# Shaping an antibody Fv against an HMA domain

The target is an HMA (heavy-metal-associated) domain-containing protein, and the sequence used here may represent just one domain of it.

Target sequence: MIRFSVPDMNCGHCTASIEKAIVTIDPHATVTCDLTARSVEVDSALDESALKAAILDAGYGSERQT

The site takes in a helical stretch (A16, E19, K20, V23, T24, I25), the loop after it (D26 to A29) and a strand (T30 to T32). It also includes the segment from D43 to L46, along with M1 and A50.

The binder is an antibody Fv, whose residues are marked VH or VL and numbered sequentially along each chain.

Starting design: VH: QVQLVQSGAEVKKPGSSVKVSCKASGGTFDNYIVSWVRQAPGQGLEYLGYINPKRDITNYNEKFKGRVTITADKSTSTAYMELSSLRSEDTAVYYCARTSLTSSSSSPRKMVWGQGTMVTVSS VL: DVVMTQSPLSLPVTLGQPASISCRSSQSVLPLGANIRVNWFQQRPGQSPRRLIYKNSNRDSGVPDRFSGSGSGTDFTLKISRVEAEDVGVYYCMQEGLHITTFGQGTKLEIK

All structures and binding outcomes here are computed rather than measured. The starting design, which cannot be placed on the target with confidence, serves as the first lead.

1. Imagine a variant that differs from the start only by VL N35W/L98F. How would its affinity compare? It is predicted to be lower. The mutations put aromatic rings into CDR-L1 and CDR-L3, but neither design has a reliable pose, so contacts cannot explain the decline. The start remains the current lead.

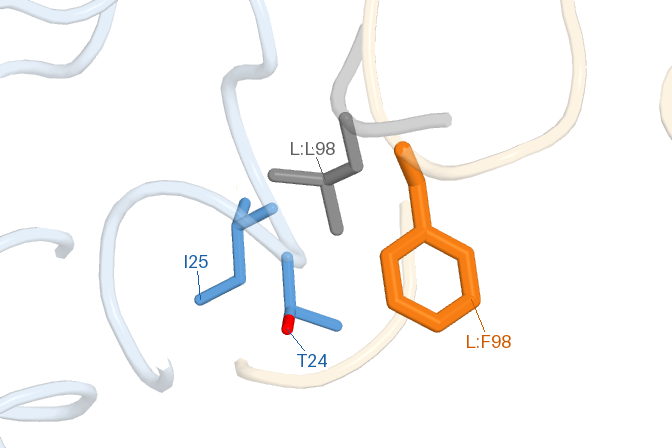
VL L98F near target T24 and I25, with the old binder laid onto the new pose, the old side chain gray, the new one orange and target residues blue. Here and below, any dashes link polar atoms that lie close in one sampled model; the discussion ignores those that don't recur across predictions.

2. Assume VH I33L/VL N35K is introduced. Is binding predicted to drop? No, it is predicted to rise, and this variant becomes the current lead. A definite pose emerges, in which VL K35 in CDR-L1 rests against target A45 and forms a backbone-to-backbone hydrogen bond with it. VH L33 in CDR-H1 only grazes target P27 and H28. Because the mutations arrive together, neither can take the credit alone.

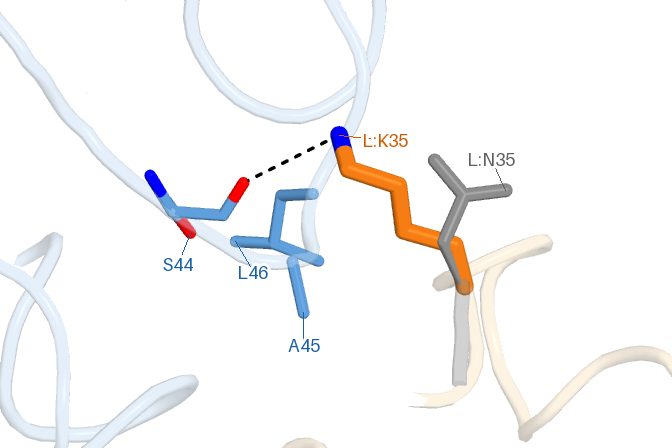
VL N35K beside target S44, A45 and L46.

3. Does VH L33F/VL A34D make the binder less effective? Yes, predicted binding is far weaker, and both mutations are dropped. In the current lead, VL A34 in CDR-L1 sits against target A45, while VH L33 skims target P27 and H28. The variant has no dependable pose. A bulky ring may crowd the loop, or a charge may be unwelcome beside the target's alanine, but the two effects cannot be separated.

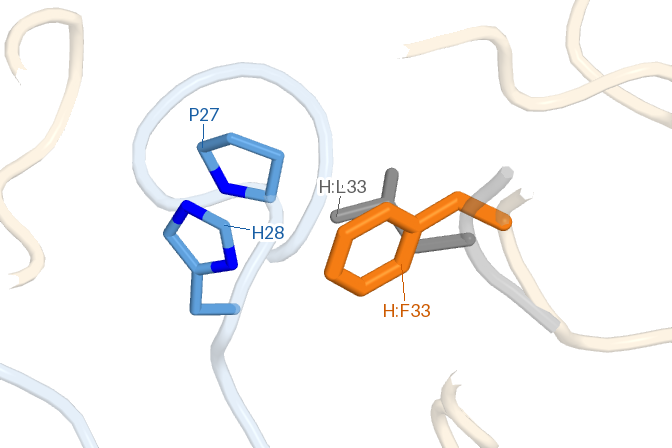
VH L33F with target P27 and H28.

4. Picture the current lead with only VH I57Y changed. How does its affinity compare? It is computed to be lower, so isoleucine stays. VH I57 in CDR-H2 lies against target V23 and T24, whereas tyrosine meets V23 and P27. Elsewhere, VH L33 gains contact with target H28 and VH R55 loses target A16. The larger ring may shift the binder's seat on the helix.

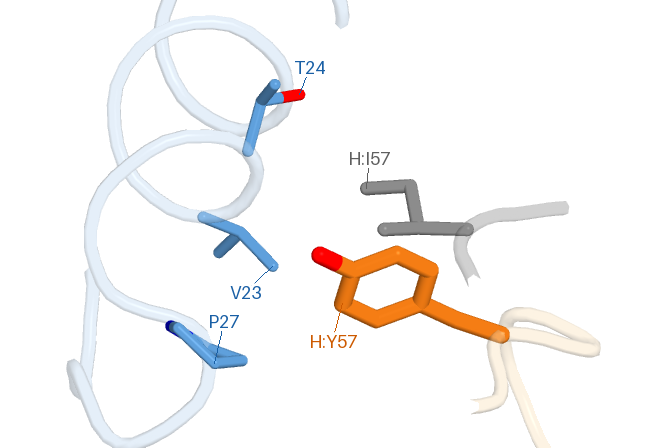
VH I57Y among target V23, T24 and P27.

5. Suppose VH R55F is made. Is binding expected to fall? No, it is predicted to rise sharply, and the mutation is carried forward. The arginine in CDR-H2 touches target A16 and E19, forming a salt bridge with the latter. Phenylalanine instead lies across target E19, K20 and V23, while neighboring VH K54 takes up a salt bridge to E19. The ring probably suits the nonpolar surface made by valine and the carbon stems of the charged residues, and the interface still has its charge pair.

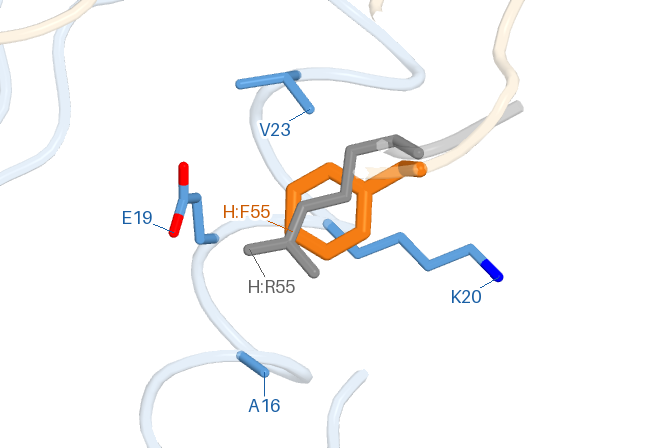
VH R55F against target A16, E19, K20 and V23.

6. Does VH Y50W weaken the binder? Yes, it is predicted to bind less well, and tyrosine is kept. Both versions of this CDR-H2 residue press against target P27, as aromatic rings often do with proline. The contacts do not explain the loss, though tryptophan's extra bulk may fit less comfortably.

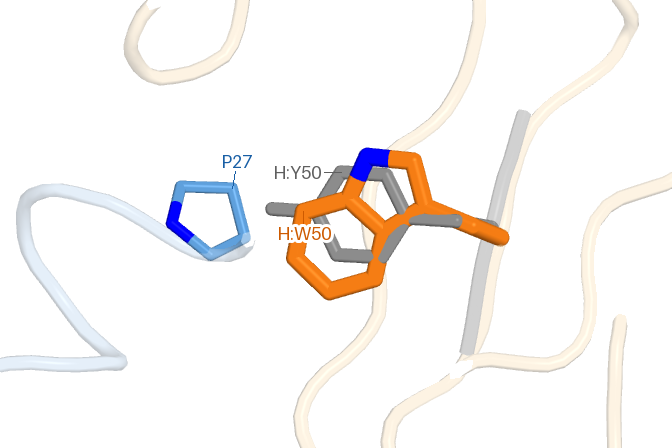
VH Y50W next to target P27.

7. Consider a variant that differs only by VL E96N. Where does its affinity land? It is predicted to be roughly unchanged, and the current lead stands. Glutamate and asparagine at this CDR-L3 position both lean on target H28, which suggests that this contact does not depend on a negative charge.

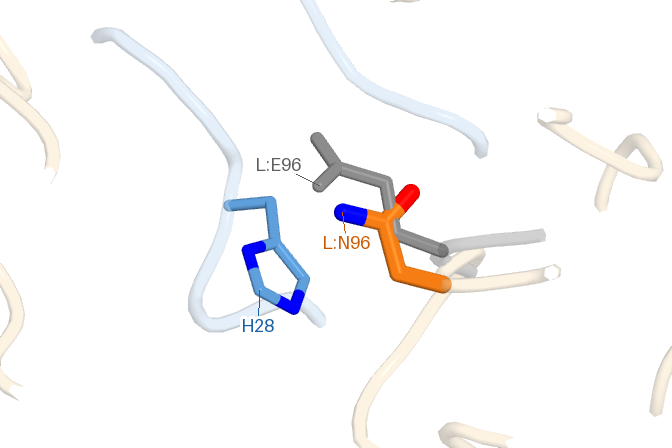
VL E96N beside target H28.

8. If VL H99F is introduced, is binding predicted to drop? No, it is predicted to stay about level. The histidine in CDR-L3 just brushes target I25 and P27, and phenylalanine makes no consistent contact. There seems to be little to lose here, and the mutation is not adopted.

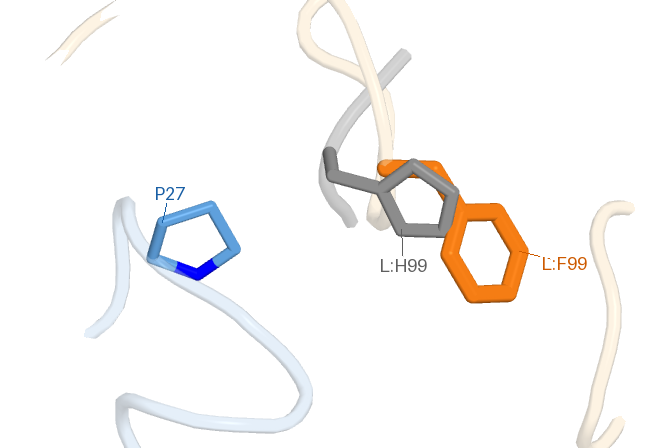
VL H99F with target P27.

9. Does VL K35Y/R37H leave the binder less effective? Yes, modelled binding is weaker, so this CDR-L1 pair is set aside. VL Y35 preserves the backbone hydrogen bond to target A45. VL R37, however, has a salt bridge to target D43, touches S44 and hydrogen-bonds to its backbone, while histidine merely rests on A45. New hydrogen bonds from VH R109 to target T30 and from VL K55 to the backbone of target D43 do not make up the difference. Losing the arginine is a plausible cause, although it is not tested alone.

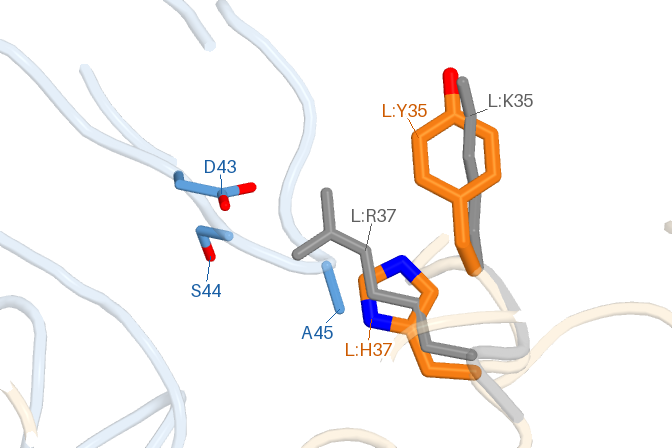
VL K35Y/R37H alongside target D43, S44 and A45.

10. Imagine the current lead carrying VH R109K. How would affinity compare? The prediction is about the same, and arginine stays. Either side chain in CDR-H3 makes only glancing contact with target T30, so the swap preserves the charge at what looks like a peripheral position.

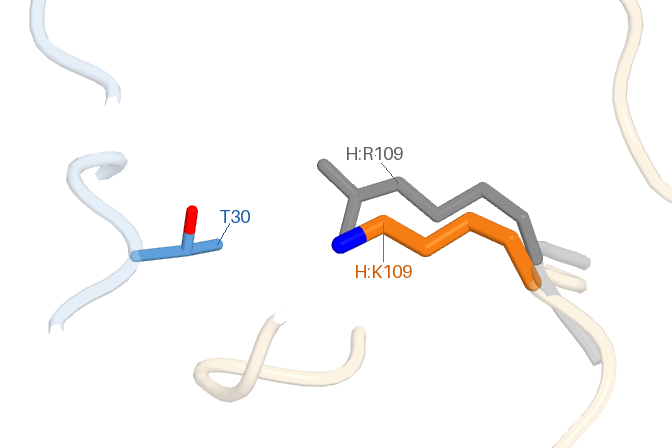
VH R109K near target T30.

11. Assume VH F55D goes in. Is binding expected to drop? Yes, it is predicted to drop steeply, and phenylalanine is retained. The ring covers target E19, K20 and V23, but with aspartate the binder can no longer be placed reliably. A short carboxylate probably gives up that nonpolar cover while bringing a negative charge toward target E19.

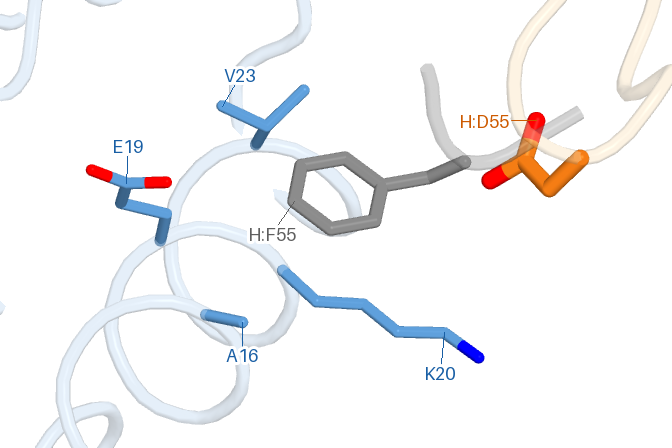
VH F55D with target A16, E19, K20 and V23.

12. Does VL L32G make binding less effective? No, it is predicted to be about equally effective, and the current lead is unchanged. The leucine in CDR-L1 touches target L46, while glycine has no lasting contact. Even a pairing of two leucines can apparently be dispensable.

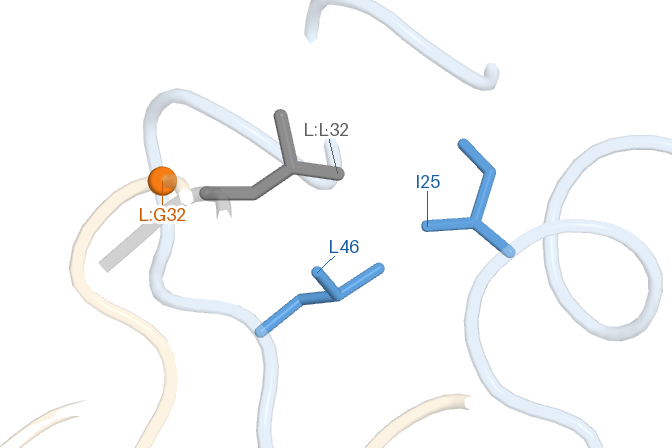
VL L32G near target I25 and L46.

13. Take a variant that differs only by VL T101D. How does its affinity compare? It is predicted to be higher, making this the current lead. Threonine in CDR-L3 scarcely reaches target H28, whereas aspartate hydrogen-bonds to it. A short carboxylate is a plausible partner for the histidine's ring NH. The surroundings adjust too: VH L33 settles against target H28 and VH F55 reaches A16, while VL K55 loses its packing against target D43 and VL L98 leaves I25.

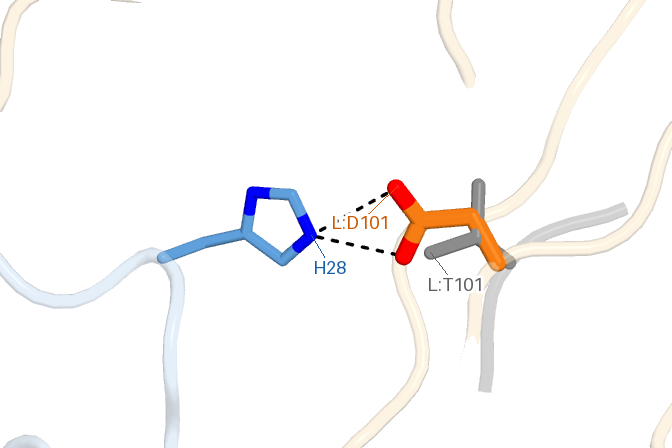
VL T101D beside target H28.

14. Suppose VH N31D is added. Is binding predicted to fall? No, it is predicted to hold roughly steady, and the mutation is not kept. Asparagine in CDR-H1 lightly brushes target E19, so aspartate puts like charges close together. VL R37 also gains contact with target A45. Any repulsion seems small, perhaps because water screens it.

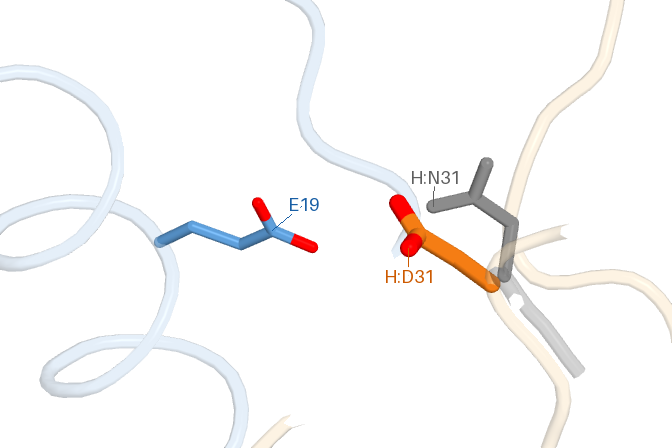
VH N31D near target E19.

15. Does VH L33I/N52V render the binder less effective? Yes, computed binding declines, and the current lead stands. VH residue 33 switches from target H28 to P27, and valine at VH 52 in CDR-H2 sits against target V23, which asparagine hardly meets. Meanwhile VH F55 loses target V23, and VH L101 in CDR-H3 loses target H28. The new contacts may displace more useful ones, but neither mutation can be singled out.

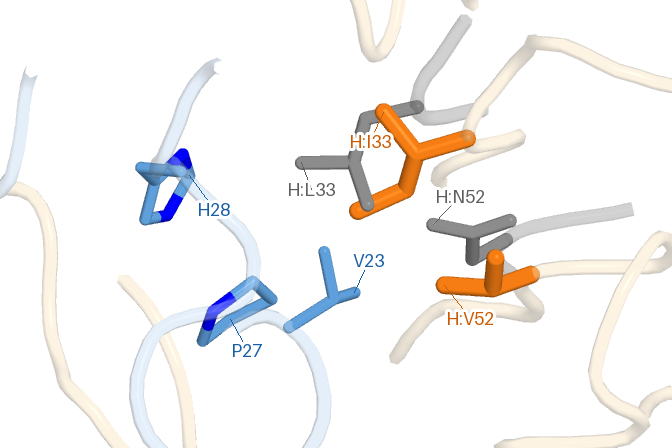
VH L33I/N52V with target V23, P27 and H28.

16. Imagine changing only VL D101H. What happens to affinity? It is predicted to be lower, so aspartate stays. Histidine still hydrogen-bonds to target H28 and also lies against it, but VH L33 and VH L101 both lose their hold on that residue. VH L33 moves to target P27, VL R37 gains A45 and VL L98 gains I25. The larger, mostly neutral ring may disturb the arrangement around target H28.

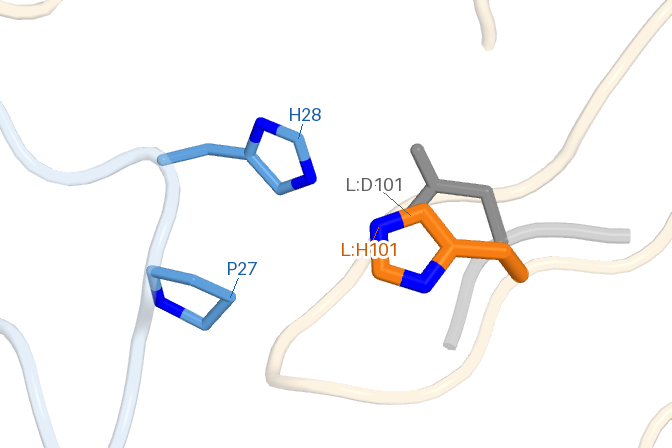
VL D101H beside target P27 and H28.

17. Assume VL L98S is introduced. Is binding predicted to drop? Yes, the prediction is weaker, and leucine is kept. This CDR-L3 leucine rests on target D26, while serine only skims I25 and P27. VL R37 gains packing against target A45 as VL K35 loses it. Serine is probably too small to fill the space beside the loop.

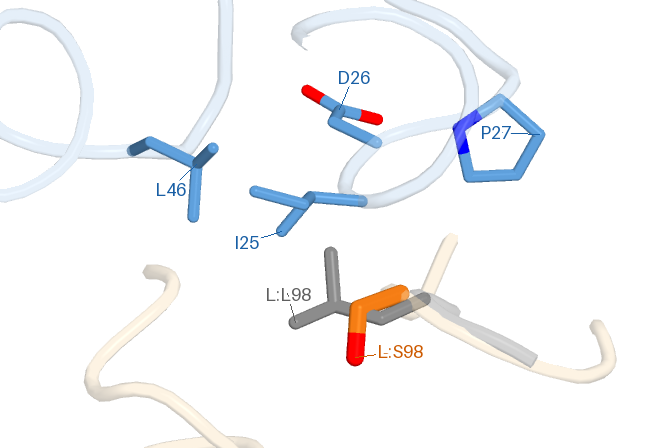
VL L98S among target I25, D26, P27 and L46.

18. Does VL D101Q make the binder less effective? Yes, it is expected to bind less well, and the mutation is dropped. Glutamine keeps the hydrogen bond to target H28, VL E96 adds another, and VL L98 reaches target L46. However, VH L33 no longer lies against target H28, nor VL K35 against A45. Since histidine and glutamine both make the hydrogen bond yet trail aspartate, its charge or compact size probably matters.

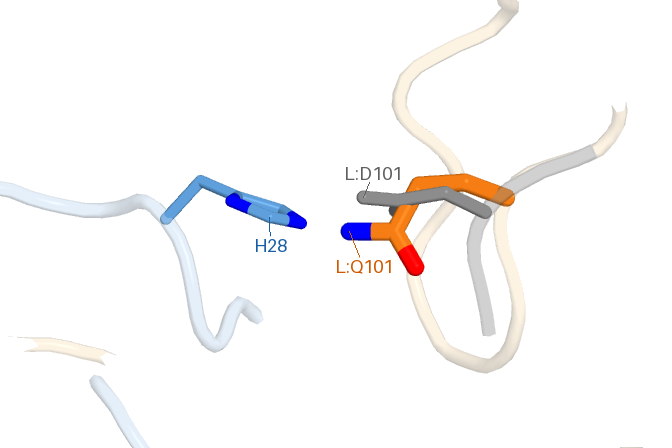
VL D101Q next to target H28.

The best design overall is variant 13, which carries VH I33L/R55F and VL N35K/T101D. It is predicted to bind far better than the start, and its interface is modelled with confidence.

Final design: VH: QVQLVQSGAEVKKPGSSVKVSCKASGGTFDNYLVSWVRQAPGQGLEYLGYINPKFDITNYNEKFKGRVTITADKSTSTAYMELSSLRSEDTAVYYCARTSLTSSSSSPRKMVWGQGTMVTVSS VL: DVVMTQSPLSLPVTLGQPASISCRSSQSVLPLGAKIRVNWFQQRPGQSPRRLIYKNSNRDSGVPDRFSGSGSGTDFTLKISRVEAEDVGVYYCMQEGLHIDTFGQGTKLEIK

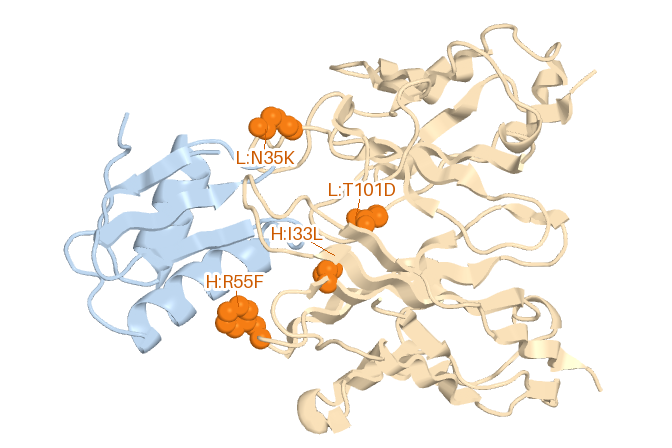
The whole final complex, with the target pale blue, the binder pale orange and side chains that differ from the start shown as orange spheres.

What does this target want from a binder? Along its helix, the predictions favor nonpolar cover with a charge partner alongside: phenylalanine at VH 55 across target A16, E19, K20 and V23, isoleucine at VH 57 on V23 and T24, and lysine at VH 54 paired with E19. At the following loop, they favor a short acidic side chain at VL 101 for target H28, with leucines at VH 33 and VH 101 around that ring. Tyrosine at VH 50 and leucine at VL 98 cover target P27 and D26, respectively.

Farther along, the favored design meets target D43 with positive charges from VL R37 and VL K55. It holds target A45 with the small VL A34 and the backbone of VL K35, although the evidence for these CDR-L1 positions comes from paired mutations.

The predictions argue against aspartate or arginine at VH 55, larger rings at VH 50 and VH 57, serine at VL 98, and threonine, histidine or glutamine at VL 101. The mutations tried at VH 31, VH 109, VL 32, VL 96 and VL 99 make little difference. Above all, they favor preserving the fit on the target's helix and around its H28, since variants that add contacts while disturbing those regions fare worse.